Biochemist: The target is a carrier domain-containing protein from Eubacteriales Family XIII. Incertae Sedis.

Target sequence: MTHEEVFQYLLKTVHNCMPDLDVSRFDRDTRFVDTNIDSMGFMLILSKIEGNTGVHVPETEWPGIQTFGEAADAIARHMES

Starting binder: NSSPASEEEIRRIARLVHRILIFLEANDVDEEQVERLANFLRDEVKDNPELRELAKENLRMFKEAVTSPKAKRYIRRILEVLEQ

Structure prediction before any mutation:
Amino acid sequence: MTHEEVFQYLLKTVHNCMPDLDVSRFDRDTRFVDTNIDSMGFMLILSKIEGNTGVHVPETEWPGIQTFGEAADAIARHMES
Amino acid sequence: NSSPASEEEIRRIARLVHRILIFLEANDVDEEQVERLANFLRDEVKDNPELRELAKENLRMFKEAVTSPKAKRYIRRILEVLEQ
Repeated sequence: MTHEEVFQYLLKTVHNCMPDLDVSRFDRDTRFVDTNIDSMGFMLILSKIEGNTGVHVPETEWPGIQTFGEAADAIARHMES
Repeated sequence: NSSPASEEEIRRIARLVHRILIFLEANDVDEEQVERLANFLRDEVKDNPELRELAKENLRMFKEAVTSPKAKRYIRRILEVLEQ
């Protein structure tokens, strides 16, 4: 998958986990702290993606993931390895 | 839910349980957050009895290891949800 395809998949996963959250206005520069997604939500969304895709994003990378674009890029890099 | 759990599925569920337990220790969670974690874990293992038992065994081991009554109560609640 391309990084853009992973970004769209991430948005879909967030919507499925949090149906009341409107993701239509999110872009790659949207920061998690500017949304209703808390640290537990972030953990669960990443864990859902890992379960669906088989990729693993090491927890040591998580503090450096501040935007949806950064999350998508991290997931995409681990799909390529 | 008829097939034996793969090695990768086993590692994924063990990793998930470990993340939940670390999160409970590192944060001042409330009962609503515990219910969210419990429901998420239940949904991840609901179709595979082997994964459900793996999750329960890991939770039971950790419950015996912790001394905090609050931590024991939360782990007990997660176990109860897995039985539903």

Structural biologist: Every structure and binding effect here is predicted; none is measured.

Biochemist: How do tyrosine in place of the binder's Arg36 and phenylalanine in place of its Leu37 alter recognition of the target?

Structural biologist: Predicted recognition worsens sharply. In the starting design, our template, both sit on the second helix against the target's Met40, with Arg36 also forming a salt bridge to its Asp38 and Leu37 touching its Leu44. The variant has no reliable pose, though tyrosine plainly lacks the charge for that bridge.

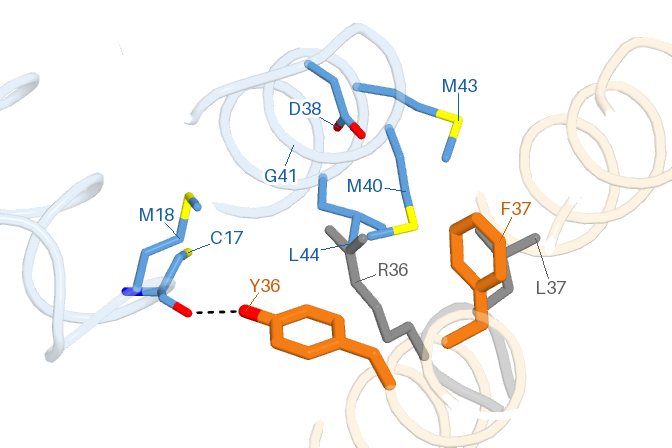
Tyrosine at 36 and phenylalanine at 37 near the target's Asp38, Met40 and Leu44, with old side chains gray, new ones orange and target residues blue. Here and below, any dashes link polar atoms that lie close in one sampled model; the description keeps to bonds found in a majority of the models.

Biochemist: With alanine in place of Arg19, phenylalanine in place of Leu37 and methionine in place of Phe40, what would you anticipate?

Structural biologist: A steep decline in predicted binding. Arg19, on the first helix, bridges the target's Glu50 and Glu59, hydrogen-bonds to its Ser47 and lies against its Met43 and Trp62. Alanine keeps only Trp62. Phe37 retains leucine's partners, but the new methionine loses the target's Ser47 and Lys48, and the binder shifts.

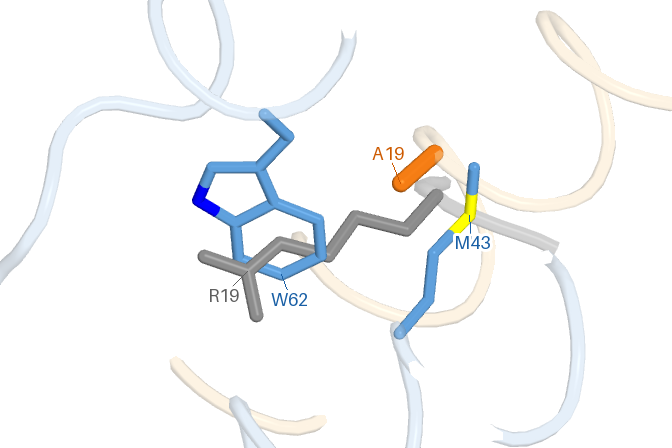
Alanine at 19 near the target's Met43 and Trp62, with the old binder laid onto the new pose.

Biochemist: Describe the affinity change with isoleucine in place of Arg15, leucine in place of Arg19 and valine in place of Phe23.

Structural biologist: Predicted affinity falls a long way. In the template, Arg15 rests on the target's His56, and Phe23 covers its Ser39, Met40 and Met43. No dependable pose emerges; removing charges and a broad ring from one helix may leave too little grip.

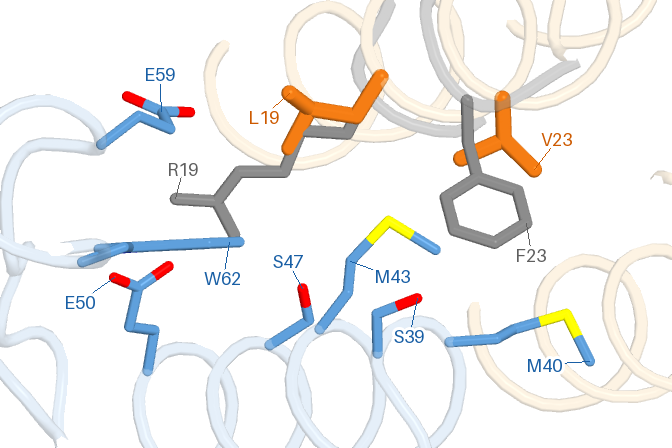
Leucine at 19 and valine at 23, overlaid on the earlier pose near the target's Met40, Met43 and Glu59.

Biochemist: Do isoleucine in place of Glu8, glutamate in place of Arg19 and phenylalanine in place of Leu37 reduce affinity?

Structural biologist: Yes, predicted affinity drops heavily. Glu19 still touches the target's Met43 but brings a negative charge close to its Glu59, probably turning attraction into repulsion. Ile8 only grazes the target's Gly54, while Phe37 adds contact with its Met43 and the binder's Phe23 loses it.

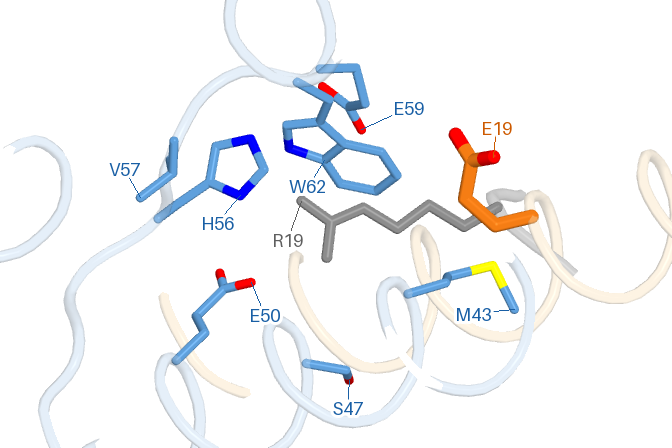
Glutamate at 19 near the target's Met43, Glu50 and Glu59.

Biochemist: Would histidine in place of Glu8, leucine in place of Arg12 and tryptophan in place of Leu37 be a step backward?

Structural biologist: Yes, modelled binding is much worse, with no trustworthy pose. Glu8 has no steady partner in the template, and Arg12 leans on the target's Gly51. Every aromatic at 37 so far belongs to a poorer variant, so crowding is possible, but other mutations always accompany it.

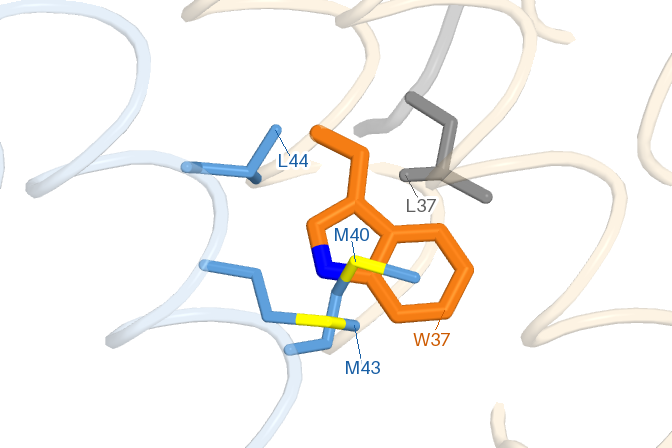
Tryptophan at 37 near the target's Met40, Met43 and Leu44.

Biochemist: How do valine in place of Arg19 and leucine in place of Phe23 affect recognition?

Structural biologist: It is predicted to deteriorate greatly, and the binder's placement is uncertain. Valine cannot pair with the target's glutamates, and leucine offers its methionines less surface than a ring. Either could matter.

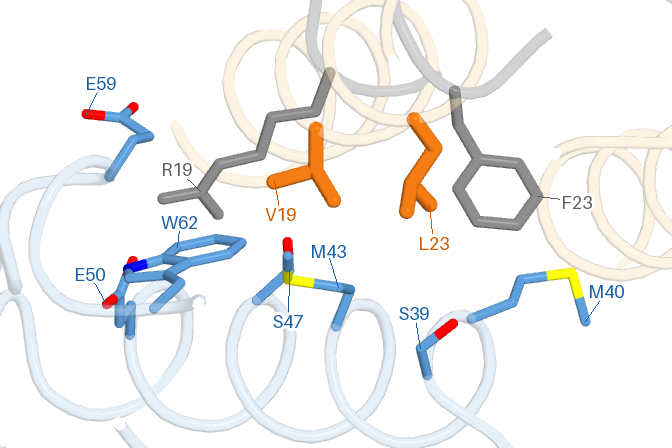
Valine at 19 and leucine at 23 near the target's Met40, Met43, Glu50 and Glu59.

Biochemist: What would you expect from arginine in place of Leu16 and valine in place of Glu44?

Structural biologist: A large predicted decline. The template's Leu16 just brushes the target's Ser47, and Glu44, on the second helix, forms a salt bridge with its Lys48. Valine cannot make that bridge, and arginine may fit poorly at 16, but there is no firm pose to check.

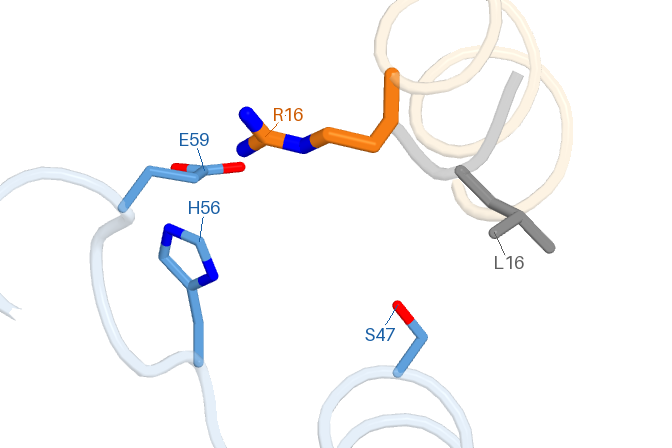
Arginine at 16, overlaid on the earlier pose near the target's Ser47, His56 and Glu59.

Biochemist: What happens to affinity with leucine in place of Arg19 and lysine in place of Phe23?

Structural biologist: Predicted affinity falls, though less drastically. Leu19 lies against the target's Met43, Glu59 and Trp62, without arginine's salt bridges or hydrogen bond. Lys23 hydrogen-bonds to the target's Ser39 and keeps its Met40, but loses Met43. Partly preserved packing may soften the loss.

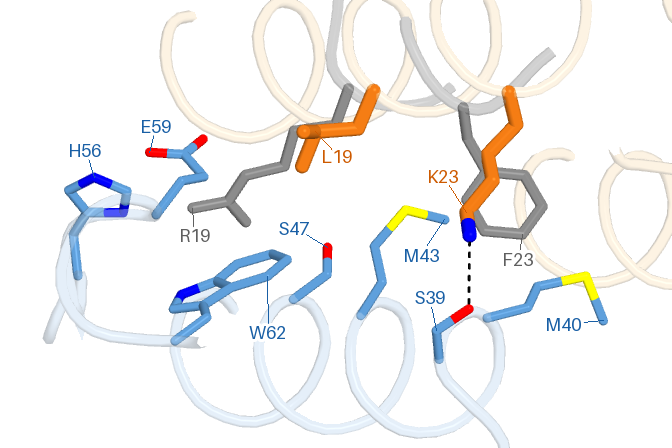
Leucine at 19 and lysine at 23 near the target's Ser39, Met43, Glu59 and Trp62.

Biochemist: Do lysine in place of Arg19 and lysine in place of Phe23 weaken binding?

Structural biologist: Yes, markedly, in the prediction. Lys23 again bonds to the target's Ser39. Lys19 touches the same residues as leucine does and, despite its charge, forms no salt bridge. I infer that arginine's reach and forked tip matter; why lysine fares worse than leucine is unclear.

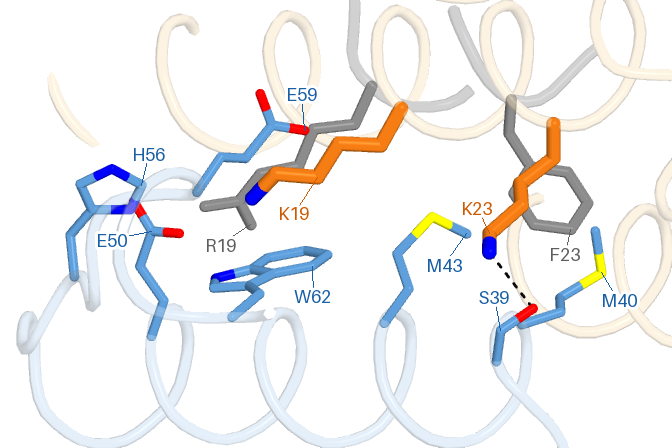
Lysines at 19 and 23 near the target's Ser39, Met43, Glu50 and Glu59.

Biochemist: Would leucine in place of Arg19 and methionine in place of Arg36 set the binder back?

Structural biologist: Yes, computed binding worsens greatly. Both retain packing, Leu19 around the target's Trp62 and Met36 on its Met40, but the bridges to its Asp38, Glu50 and Glu59 vanish. Greasy contact seems a poor substitute beside these acidic residues.

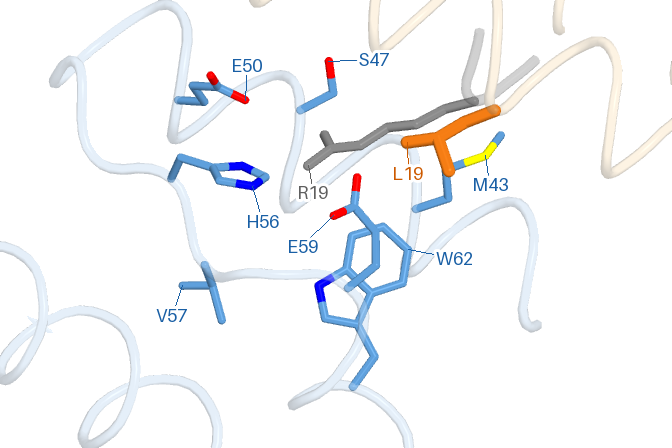
Leucine at 19 near the target's Met43, Glu50, Glu59 and Trp62.

Biochemist: How does recognition respond to leucine in place of Arg19, lysine in place of Phe23 and glutamate in place of Asn27?

Structural biologist: Predicted recognition worsens, much as with the first two mutations alone, and their contacts repeat. Position 27 lies in a loop and makes no lasting target contact with either side chain. The binder's Arg12 gains hydrogen bonds to the target's Ser47, apparently too little compensation.

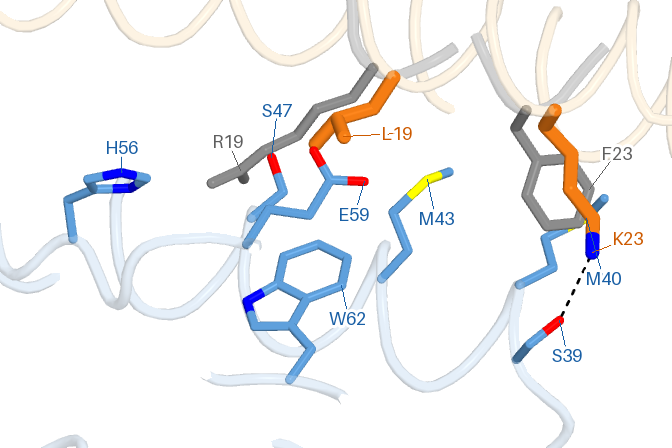
Leucine at 19 and lysine at 23 near the target's Ser39, Met40, Ser47 and Glu59.

Biochemist: If you tried isoleucine in place of Arg19, leucine in place of Gln33 and glutamate in place of Phe40, what would follow?

Structural biologist: A severe predicted decline, without a credible pose. The template's Gln33 touches the target's Met40, while Phe40 spans its Leu44, Ser47 and Lys48. A carboxylate probably suits that leucine poorly, but Arg19's bridges go too, so the cause is unresolved.

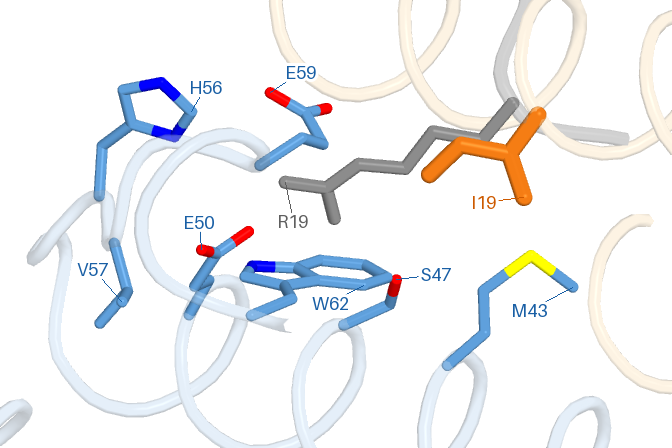
Isoleucine at 19, overlaid on the earlier pose near the target's Glu50, Glu59 and Trp62.

Biochemist: Describe the effect of glutamine in place of Arg15, methionine in place of Arg19 and tyrosine in place of Phe40.

Structural biologist: Predicted affinity plunges, and no pose is convincing. These mutations roughly preserve size, but the first helix loses positive charge near the target's Glu50 and Glu59. That could suffice, though tyrosine's added hydroxyl may also contribute.

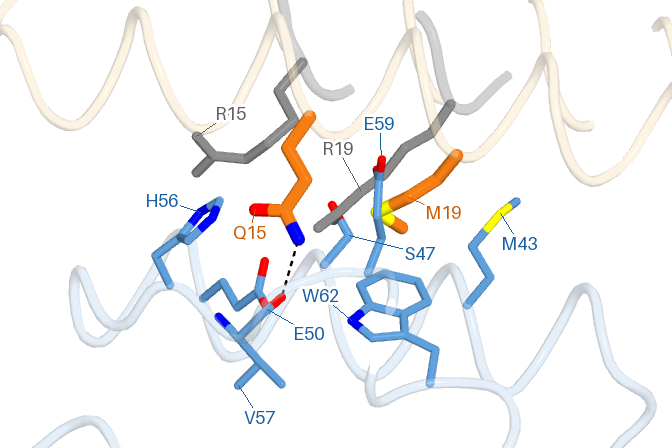
Glutamine at 15 and methionine at 19 near the target's Glu50, His56 and Glu59.

Biochemist: Do tryptophan in place of Phe23, phenylalanine in place of Gln33 and methionine in place of Phe40 lower affinity?

Structural biologist: Yes, predicted affinity decreases sharply, even with Arg19 intact. Larger rings at 23 and 33 might crowd the target's Met40, while the ring over its Leu44 disappears. With the pose unsettled, that remains conjecture.

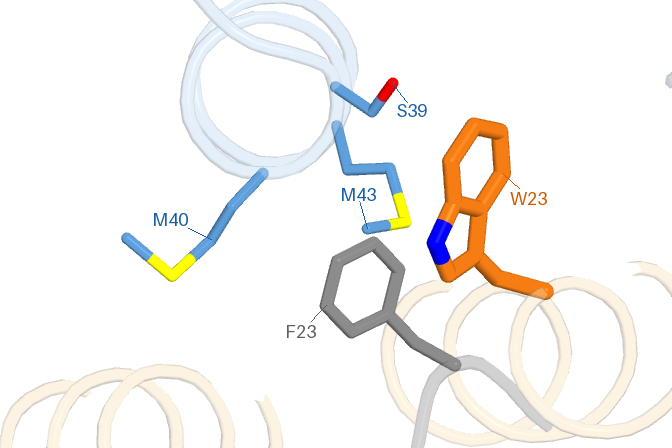
Tryptophan at 23 near the target's Ser39, Met40 and Met43.

Biochemist: Would serine in place of Asn1 and glycine in place of Glu9 be a step backward?

Structural biologist: No, a predicted step forward, and this variant becomes the template. Position 1 is at the binder's tip and 9 on its first helix. Neither steadily touches the target before or after, so contacts don't explain the gain.

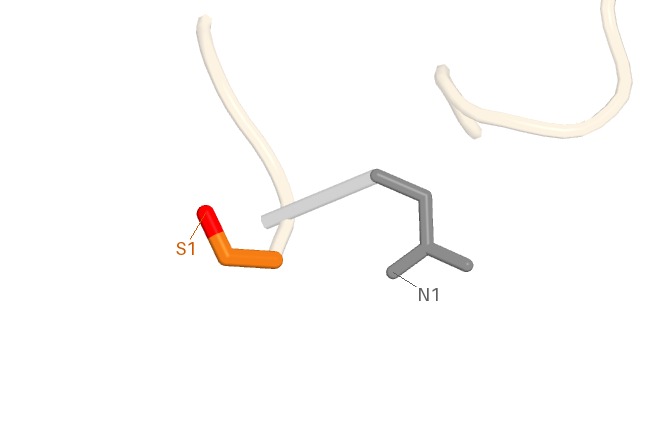
Serine at 1, with no target residue close enough to draw.

Biochemist: How do tyrosine in place of Arg12, serine in place of Glu57 and glycine in place of Glu64 alter recognition?

Structural biologist: Predicted recognition improves greatly, and all three enter the template. Where Arg12 only rests on the target's Gly51, Tyr12 also lies across its Ser47 and Glu50 and hydrogen-bonds to the Ser47 backbone. Glycine leaves open surface that should suit a flat ring. The binder's Arg15 also gains a salt bridge to the target's Glu50. Positions 57 and 64, on the third helix, make no steady contact, so tyrosine is the likeliest contributor, though it isn't tested alone.

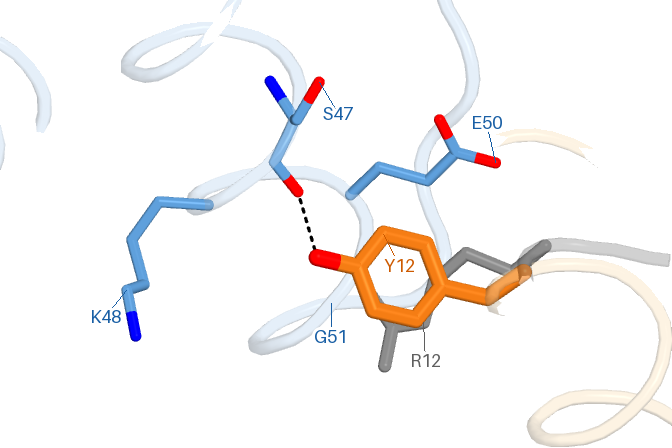
Tyrosine at 12 near the target's Ser47, Lys48, Glu50 and Gly51.

Biochemist: What would you anticipate from isoleucine in place of Ser3, arginine in place of His18 and histidine in place of Tyr74?

Structural biologist: Essentially no predicted change, so the template stays. Ile3, in the opening loop, gains contact with the target's Gly51 to no evident benefit. Positions 18 and 74, on the first and fourth helices, engage the target neither before nor after.

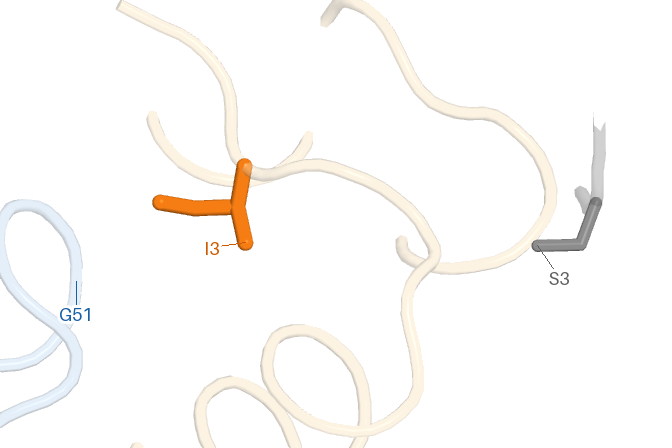
Isoleucine at 3 near the target's Gly51, with the old binder laid onto the new pose.

Biochemist: How does affinity change with glutamine in place of Tyr12 and valine in place of Arg19?

Structural biologist: Predicted affinity falls steeply, leaving no secure pose. The ring and the arginine both engage the target's Ser47 and Glu50 in the template, so removing them together probably strips that patch of its main partners.

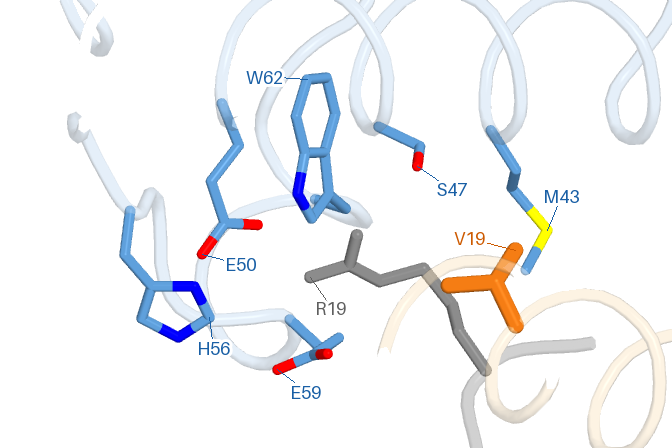
Valine at 19 near the target's Ser47, Glu50, Glu59 and Trp62.

Biochemist: Do glutamine in place of Arg19 and tyrosine in place of Phe23 reduce affinity?

Structural biologist: Yes, by a wide predicted margin. Tyr23 keeps phenylalanine's contacts and adds hydrogen bonds to the target's Ser39 and Met40 backbone. Gln19 hydrogen-bonds to the target's Glu59 but loses its Met43, Ser47, Glu50 and Trp62, and forms no salt bridge. That seems the likelier cost.

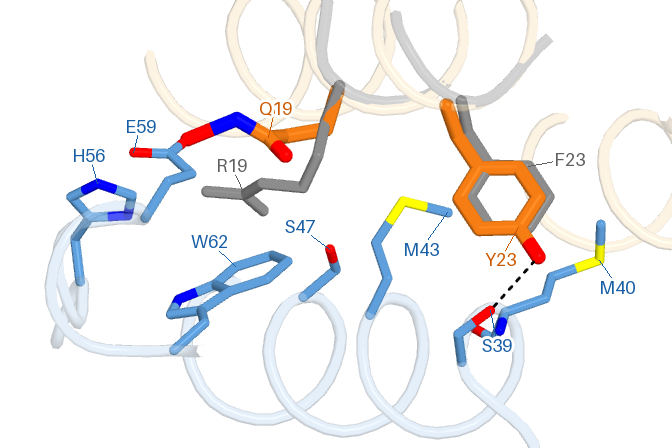
Glutamine at 19 and tyrosine at 23 near the target's Ser39, Met40 and Glu59.

Biochemist: Which design comes out best overall?

Structural biologist: The one carrying Ser1, Gly9, Tyr12, Ser57 and Gly64. It is predicted to bind far better than the start, with a confidently modelled interface.

Final binder: SSSPASEEGIRYIARLVHRILIFLEANDVDEEQVERLANFLRDEVKDNPELRELAKSNLRMFKGAVTSPKAKRYIRRILEVLEQ

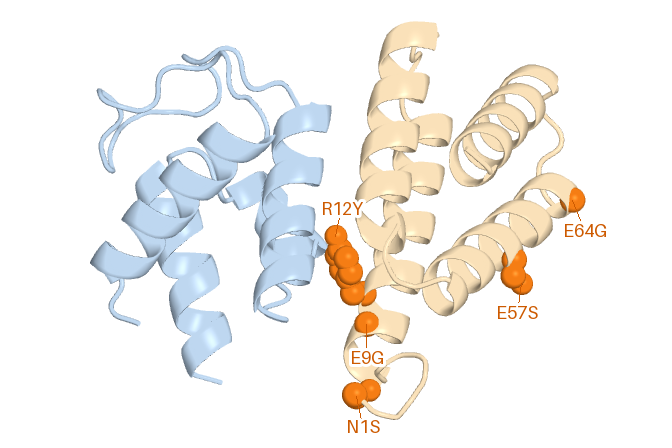
The final complex, with the target pale blue, the binder pale orange and side chains that differ from the start as orange spheres.

Biochemist: So what does this target want from a binder?

Structural biologist: The predictions favor two helices combining hydrophobic packing with matched charges. On the first, they favor tyrosine at 12 over the target's Ser47 and Gly51, arginines at 15 and 19 facing its acidic Glu50 and Glu59, and phenylalanine at 23 on its Met40 and Met43. On the second, Gln33, Leu37 and Phe40 cover the target's Met40 and Leu44, flanked by Arg36 pairing with its Asp38 and Glu44 with its Lys48.

They disfavor replacing Arg19, even with lysine, putting negative charge there, trading salt bridges for grease, and adding bulk around the target's Met40. Since mutations always come in groups, each preference is an inference, with Arg19 the most consistently supported.